# Fitting a nanobody to a plasmid maintenance killer protein

An aspartate sits in the middle of this site, a negative charge with alanines and a methionine on one side and a valine and two prolines on the other. It belongs to the target, a plasmid maintenance system killer protein from the Terrabacteria group, possibly a single domain of it. The binder was a nanobody (VHH).

Target sequence: MRFKDRDIEAFWLDSSRFIPRRVPPELRRSLFRKLQMLDAAEASGSLNDLRVPPSNRLERLSGDRAGCYSIRVNRQWRLCFLWTKHGIEGVELVDYH

Starting nanobody: QVQLQESGGGLVQPGGSLRLSCIASGRTDRISLVGWFRQVPGKERTFVSGIYFINGLTYYVNSVKGRFTISRDRAKNTVYLQMNSLKPEDTAVYYCAATLSKSDPIYWGQGTQVTVSS

In silico complex, binder last:
């Protein structure tokens, strides 16, 4: 899968060494778990997998992010991404205050 | 295009163990993710655990982590939920759910009752 955010990509590649400063410590494990879900769904070719668990709140976005999907890390933070024929692209962590 | 059948529920004392089974039939070659959910009367069905078939990655909600283990037997088209150290708050109807690749519906079993009571 391909990333828009370089700090999130670095975290995905080595979570013990590259910790995104903007992510509160209590969310880092949950964030990594959600990234694992994206990776598994890409490998399976099944976007529908991301509806489980339902707390992901898989959503197709509109407006300036039309064509993107999101899953929730918590009430504030979401992972946004494109679901393409080449896989998951443009993975980005977004603050939805 | 899949049918799911749960079994293995029952009545146990606190601290006891049960193993739930979910047997799949039909288009089992397309199963992507299997999950366990549970429902207490009057409340929404909640996620418990899941397993991805592509890589064997497993997930657990925090309340069951360390006590429950999800696993699969590909030869039998069966997914198991081993439930150890059961507590009264684990009492619920447990449902098996599956996704299929290239298919929109989530497929559900009929449910099996688990009751943890002294």
């Amino acid at each position: 899968m391909r990333f828009k955010d370089r700090d999130i990509e670095a975290f995905w590649l080595d979570s013990s060494r590259f910790i995104p400063r903007r992510v509160p410590p209590e969310l880092r494990r949950s964030l990594f778990r959600k990234l694992q879900m994206l990776d598994a769904a890409e490998a399976s070719g099944s976007l529908n997998d991301l509806r489980v668990p339902p707390s992901n709140r898989l959503e197709r976005l509109s407006g300036d992010r039309a064509g993107c999907y999101s899953i929730r890390v918590n009430r504030q933070w979401r992972l946004c991404f494109l679901w393409t024929k080449h896989g998951i692209e443009g993975v980005e962590l977004v603050d939805y205050h | 295009q899949v049918q799911l059948q749960e079994s293995g529920g029952g009545l146990v004392q606190p601290g006891g163990s049960l193993r739930l089974s979910c047997i799949a039939s039909g288009r089992t070659d397309r199963i992507s993710l299997v999950g366990w959910f549970r429902q207490v009367p009057g409340k929404e069905r909640t996620f418990v655990s899941g397993i991805y078939f592509i890589n064997g990655l497993t997930y657990y909600v925090n309340s069951v982590k360390g006590r429950f283990t999800i696993s699969r037997d590909r030869a039998k088209n069966t997914v198991y939920l081993q439930m150890n150290s059961l507590k009264p708050e684990d009492t619920a109807v447990y449902y098996c759910a599956a996704t299929l690749s290239k298919s929109d519906p989530i497929y559900w079993g009929q449910g099996t009752q688990v009751t943890v009571s002294s």

Nothing was measured: all structures and binding effects here are computed predictions. Residues are numbered sequentially along each chain, not by an antibody scheme.

The central aspartate is the target's Asp49. The nanobody began with its three binding loops, CDR1, CDR2 and CDR3, arranged around it, while framework residues Phe37 and Phe47 covered the target's Val52 and Pro54. A script chose the replacements, always in the nanobody, and each variant was built on the incumbent, the best design so far.

## 1. Tyr52→Val and Ile54→Leu

In CDR2, Tyr52 lay against the target's Ala40 and Asp49, and Ile54 against its Ala43. With both replacements, predicted binding was essentially unchanged, and the incumbent stayed. The binder's new valine reached only Ala40, and the leucine grazed Ala43. An aromatic ring at 52 seemed dispensable, at least in this pairing.

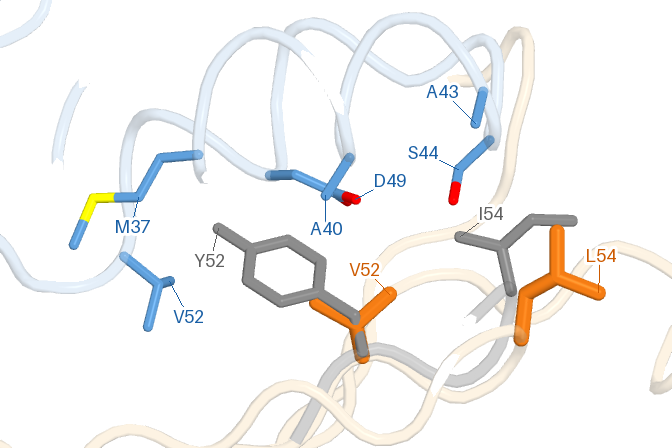
Tyr52→Val and Ile54→Leu near the target's Ala40, Ala43 and Asp49, with old side chains gray, new ones orange and target residues blue. The close-ups each come from a single predicted structure, whose polar contacts are dashed; the text follows the consensus of the predictions, so the two can differ.

## 2. Tyr52→Glu

This variant put an acid where the ring met the target's Ala40 and Asp49. Its predicted affinity was far lower than the incumbent's, and no reliable binding pose emerged. A carboxylate here would probably be repelled by Asp49 and poorly solvated against the alanine.

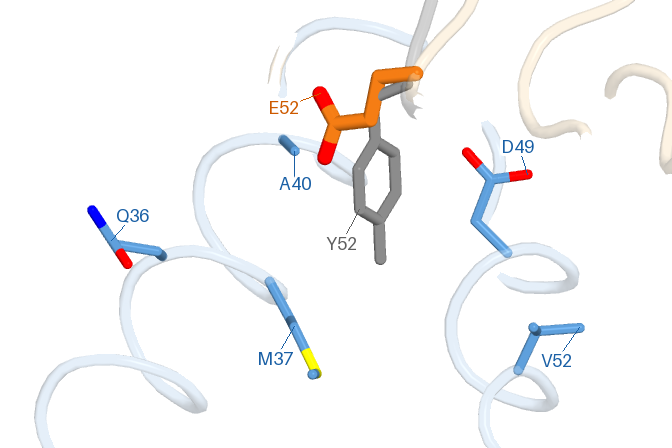
Tyr52→Glu, overlaid on the earlier pose, with the target's Met37, Ala40 and Asp49.

## 3. Ser101→Arg

Ser101, in CDR3, only brushed the target's Ser44 and Ser46. The arginine variant was predicted to perform better and became the incumbent. Arg101 rested against Ser44, so its longer side chain probably filled space that serine left open. No salt bridge appeared.

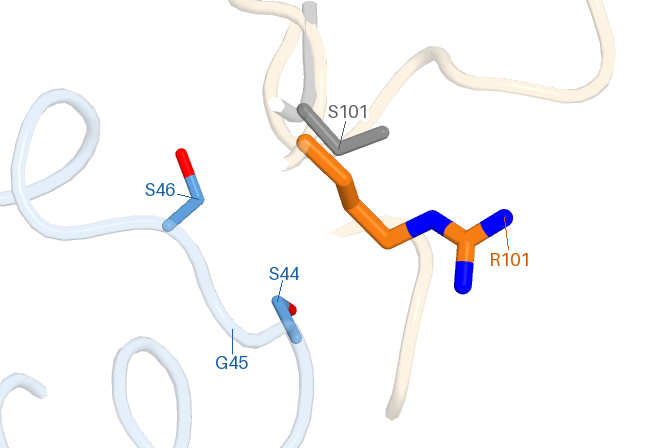
Ser101→Arg beside the target's Ser44, Gly45 and Ser46.

## 4. Asp104→Asn

Asp104 of CDR3 used its backbone to hydrogen-bond with the target's Asn48. The prediction for asparagine came back about equivalent, so aspartate stayed. The backbone now bonded to the target's Arg51 instead, suggesting that the main chain mattered more here than the charge.

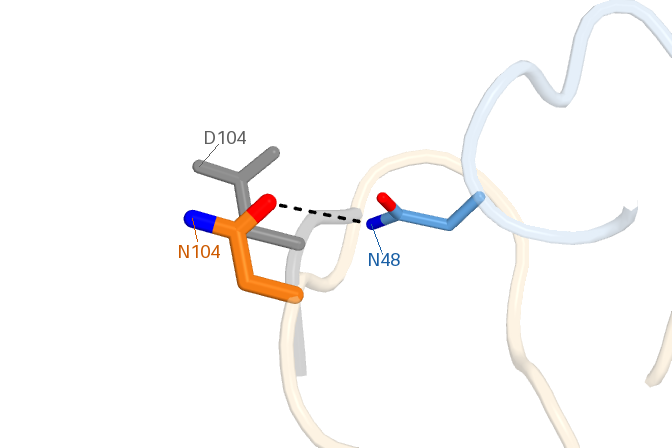
Asp104→Asn with the target's Asn48.

## 5. Leu100→Phe and Arg101→Ile

Leu100 skimmed the target's Ser46, while its CDR3 neighbor Arg101 leaned on Ser44. Introducing both replacements weakened predicted binding, and they were dropped. The new side chains made much the same contacts, and the binder's Ile54 traded the target's Ala40 for Ser44. Greasier residues may suit this serine-lined edge poorly, but neither replacement can be blamed alone.

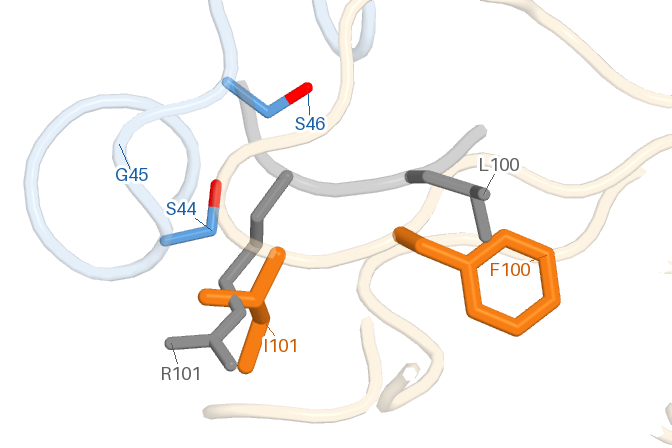
Leu100→Phe and Arg101→Ile near the target's Ser44, Gly45 and Ser46.

## 6. Ser32→Asp

Ser32, in CDR1, formed hydrogen bonds with the target's Ser44 and Asp49. With aspartate, computed affinity fell far below the incumbent's, and the complex could not be placed with confidence. The likely cause was the exchange of a hydroxyl that could donate to Asp49 for a charge that would repel it.

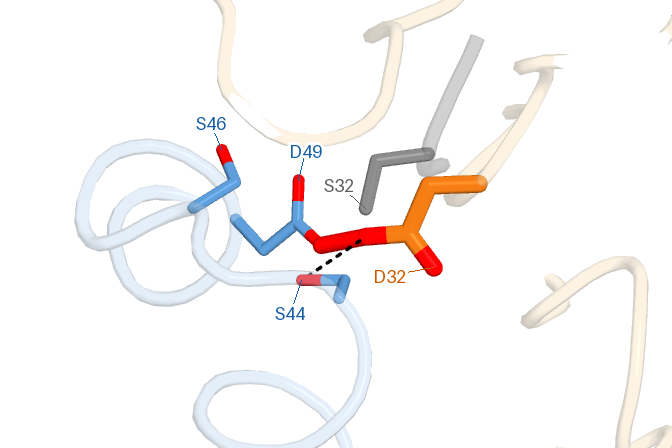
Ser32→Asp with the target's Ser44, Ser46 and Asp49.

## 7. Leu33→Asn

Leu33 of CDR1 sat against the target's Asp49 and Val52. The asparagine variant outperformed the incumbent in the prediction and took its place.

Asn33 kept touching Asp49 and hydrogen-bonded to the backbone of both target residues. The binder's Tyr52 also bonded to the target's Val52 backbone, its Leu57 reached Met37 and its Thr99 settled against Asp49, although its Ser32 lost the bond to Ser44. An amide is close to leucine in size, and it probably satisfied main-chain groups that leucine could only cover.

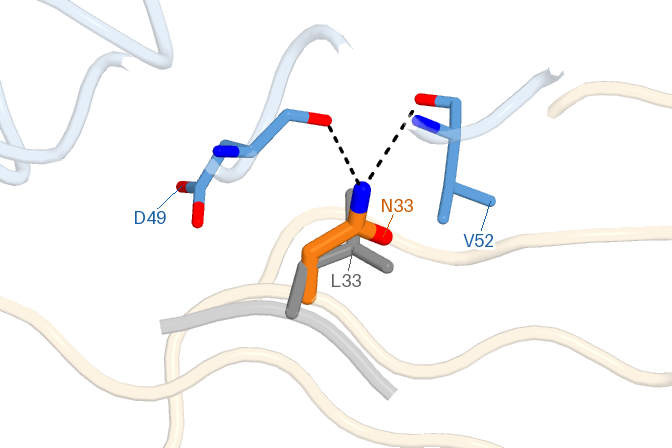
Leu33→Asn with the target's Asp49 and Val52.

## 8. Lys102→His

Lys102, in CDR3, made only glancing contact with the target's Gly45. Histidine was computed to bind about equally well and was not adopted. It had no persistent contact with the target, as might be expected at the fringe of the interface.

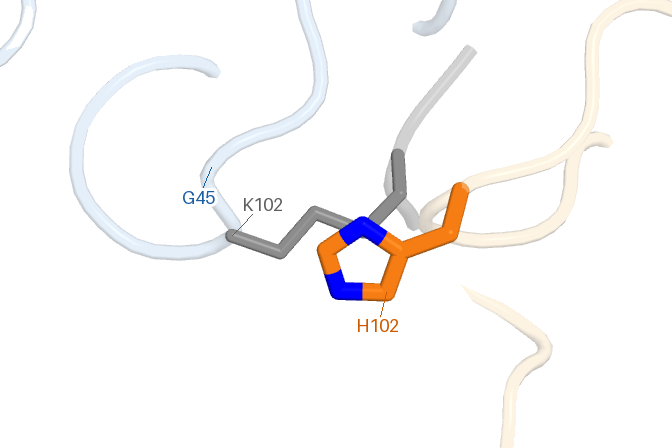
Lys102→His near the target's Gly45.

## 9. Tyr59→Arg

Tyr59 of CDR2 lay across the target's Arg33, Met37 and Pro53. When arginine was introduced, predicted binding weakened sharply and no dependable pose was found, so tyrosine stayed. The replacement removed a flat ring well suited to methionine and proline, and probably brought a positive charge close to Arg33.

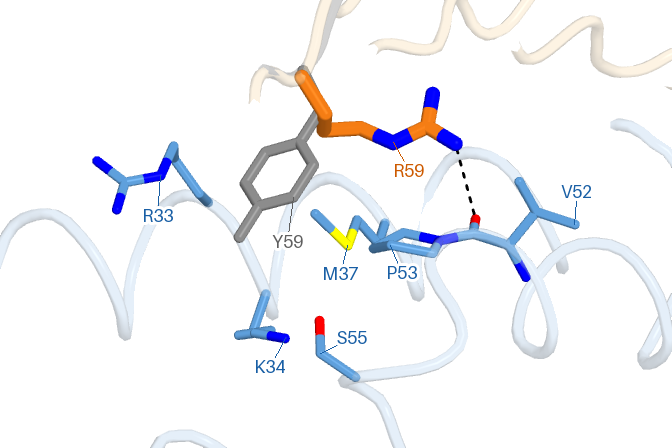
Tyr59→Arg with the target's Arg33, Lys34, Met37 and Pro53.

## 10. Asn33→Tyr

The binder's Asn33 was hydrogen-bonded to the main chain of the target's Asp49 and Val52. Tyrosine gave far lower predicted affinity than the incumbent, with no convincing docked structure. A spot that had accepted leucine and preferred asparagine was probably too tight for the ring.

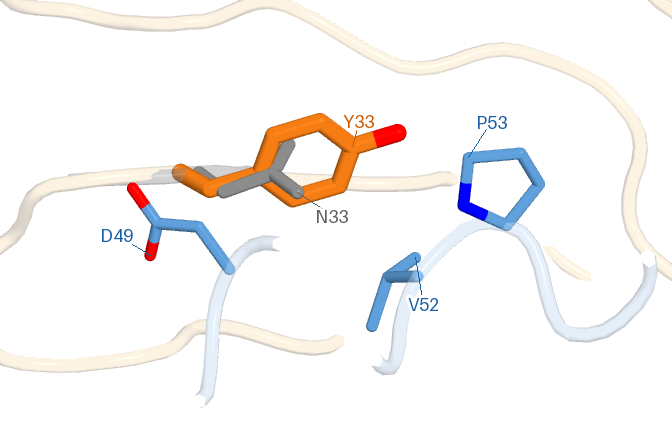
Asn33→Tyr with the target's Asp49, Val52 and Pro53.

## 11. Ile106→Arg

Ile106, in CDR3, rested on the target's Arg51. The arginine variant performed worse in the model and was set aside. Arg106 hardly reached the target's Arg51 and Val52. The binder's Asp104 gained a bond to Asn48, but its Asn33 lost its bonds to the target backbone and its Phe37 left Val52. Repulsion between the arginines may have disturbed the center of the interface.

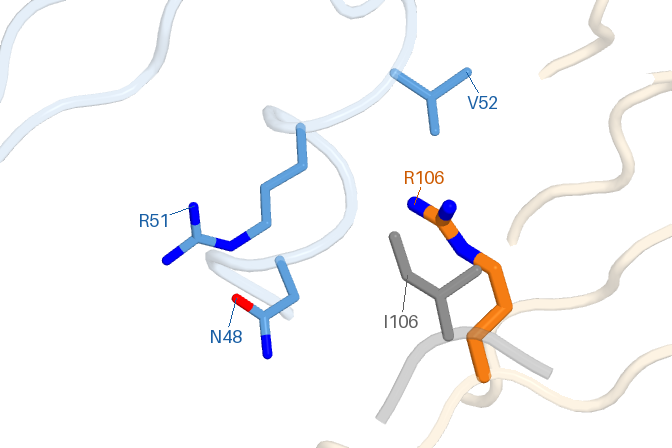
Ile106→Arg with the target's Asn48, Arg51 and Val52.

## 12. Leu57→Asn

Leu57 of CDR2 nestled against Arg33, Gln36 and Met37 on a target helix. The predicted result for asparagine was far worse than the incumbent's, and the pose was uncertain. The methionine and the carbon stems of its neighbors probably needed a nonpolar partner, so the exchange that had helped at binder position 33 did not transfer.

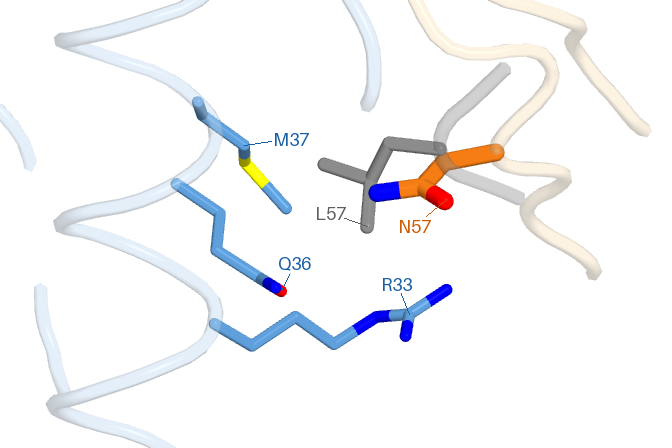
Leu57→Asn with the target's Arg33, Gln36 and Met37.

## 13. Pro105→Ser

Pro105, in CDR3, lightly touched the target's Asn48. Introducing serine improved predicted binding, making this variant the incumbent. The backbone of Ser105 hydrogen-bonded to Asn48, while the binder's Asp104 gave up its own bond there. Serine has the backbone NH that proline lacks, and more freedom of movement, either of which may have improved the loop's fit.

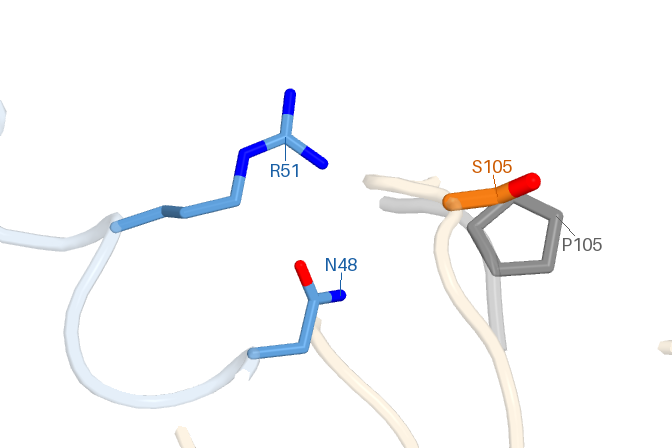
Pro105→Ser with the target's Asn48 and Arg51.

## 14. Ser103→Trp

Ser103 of CDR3 bonded to the target's Asn48 through its backbone. Tryptophan's predicted affinity was far lower, and it was not kept. The bond survived, and the binder's Ile54 even gained contact with the target's Ser44, so the contacts did not explain the drop.

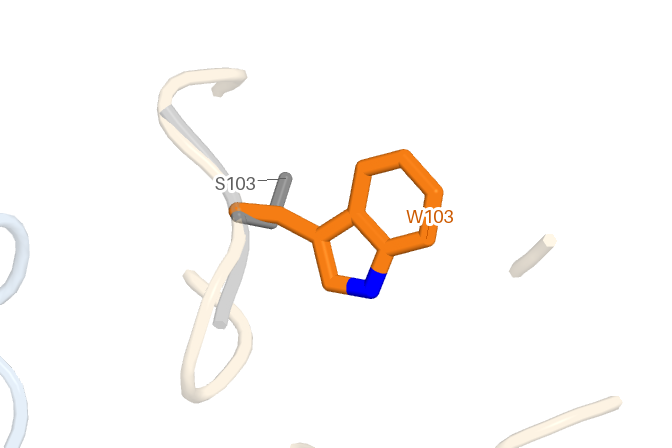
Ser103→Trp, with no target residue close enough to be drawn.

## 15. Ile54→Val

Ile54 of CDR2 covered the target's Ala40 and Ala43. The valine variant was predicted to perform on par with the incumbent, which stayed. The smaller side chain still met both alanines and also touched the target's Ser44, so isoleucine's extra carbon apparently mattered little.

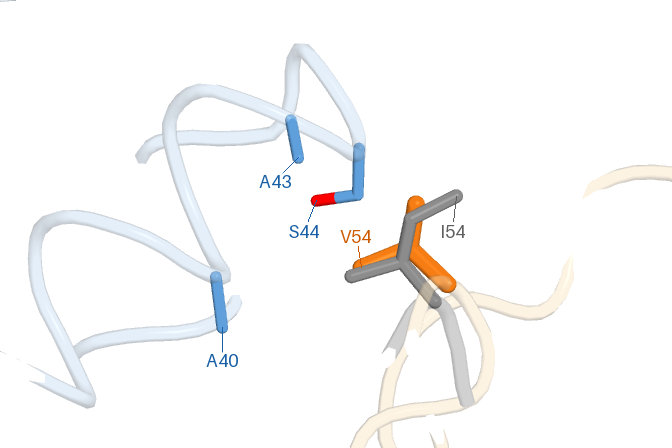
Ile54→Val with the target's Ala40, Ala43 and Ser44.

## 16. Leu57→Phe

In the incumbent, Leu57 contacted the target's Gln36 and Met37. Phenylalanine came out about equivalent in the prediction, so leucine remained. The ring lay on Gln36 alone. Taken with the asparagine variant, this suggested that nonpolar character mattered more than exact shape.

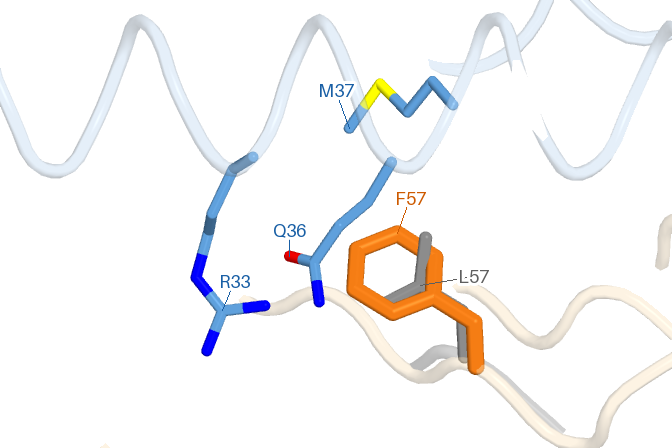
Leu57→Phe with the target's Arg33, Gln36 and Met37.

## 17. Tyr52→Phe and Ile54→Gln

The binder's Tyr52 touched the target's Met37, Ala40 and Asp49 and hydrogen-bonded to its Val52 backbone, while Ile54 lay over Ala40 and Ala43. Together, the replacements improved predicted binding, and both were carried forward.

Phe52 gave up the hydrogen bond but kept the packing and added the target's Pro53. Gln54 touched Ala43, and the binder's Asn55 now rested on Ala40 and bonded to the backbone of Gln36. CDR2 may have seated better on the helix, though the gain cannot be assigned to either replacement.

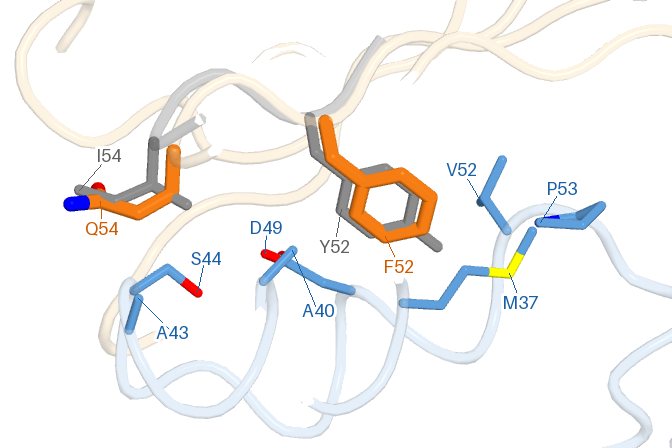
Tyr52→Phe and Ile54→Gln with the target's Met37, Ala40, Ala43, Asp49 and Pro53.

## 18. Ser103→Glu

Ser103 still held its backbone bond to the target's Asn48. Glutamate lowered computed affinity and was dropped. That bond again persisted, leaving no explanation in the contacts. Since tryptophan had also fared poorly, the loop's own shape may have favored a small residue.

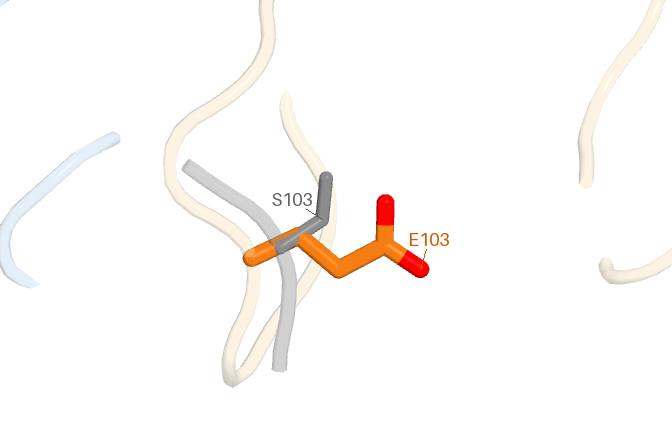
Ser103→Glu, with no target residue near enough to appear.

## 19. Asn55→His

Asn55 of CDR2 touched the target's Ala40 and bonded to its Gln36 backbone. The histidine variant was predicted to match the incumbent and did not replace it. His55 kept only the Ala40 contact. The binder's Gln54 left Ala43, and its Leu57 and Tyr59 left Arg33, but Tyr59 gained packing and a backbone hydrogen bond at the target's Val52. These shifts may have roughly cancelled.

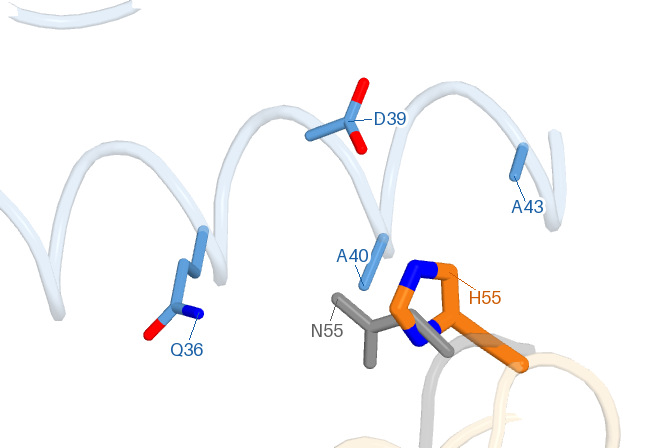
Asn55→His with the target's Gln36, Asp39, Ala40 and Ala43.

## What the target wants

The best design carried Leu33→Asn, Tyr52→Phe, Ile54→Gln, Ser101→Arg and Pro105→Ser. It was predicted to bind far better than the start, with a confidently modelled interface.

Final nanobody: QVQLQESGGGLVQPGGSLRLSCIASGRTDRISNVGWFRQVPGKERTFVSGIFFQNGLTYYVNSVKGRFTISRDRAKNTVYLQMNSLKPEDTAVYYCAATLRKSDSIYWGQGTQVTVSS

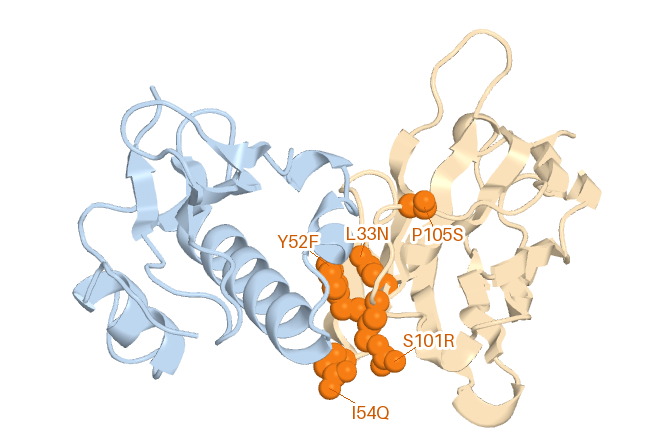
The final complex, with the target pale blue, the binder pale orange and the side chains that differ from the start as orange spheres.

Around the target's Asp49, the predictions favor compact, neutral hydrogen-bonding residues: the binder's Ser32 and Thr99, with Asn33 reaching the target's backbone.

Along the target's helix and its valine–proline stretch, they favor nonpolar cover from binder Phe52, Tyr59 and leucine or phenylalanine at 57. The framework's Phe37 and Phe47 extended that cover but were never varied. Binder positions 54 and 55 were more forgiving.

In CDR3, they favor Arg101 against the target's Ser44, serines at 103 and 105 with their backbones bonded to its Asn48, and Ile106 on its Arg51.

They argue against acids at binder positions 32 and 52, near the target's aspartate, and against arginine at 59 and 106, near the target's own arginines. They also disfavor a large ring at 33, a small polar residue at 57, and tryptophan or glutamate at 103.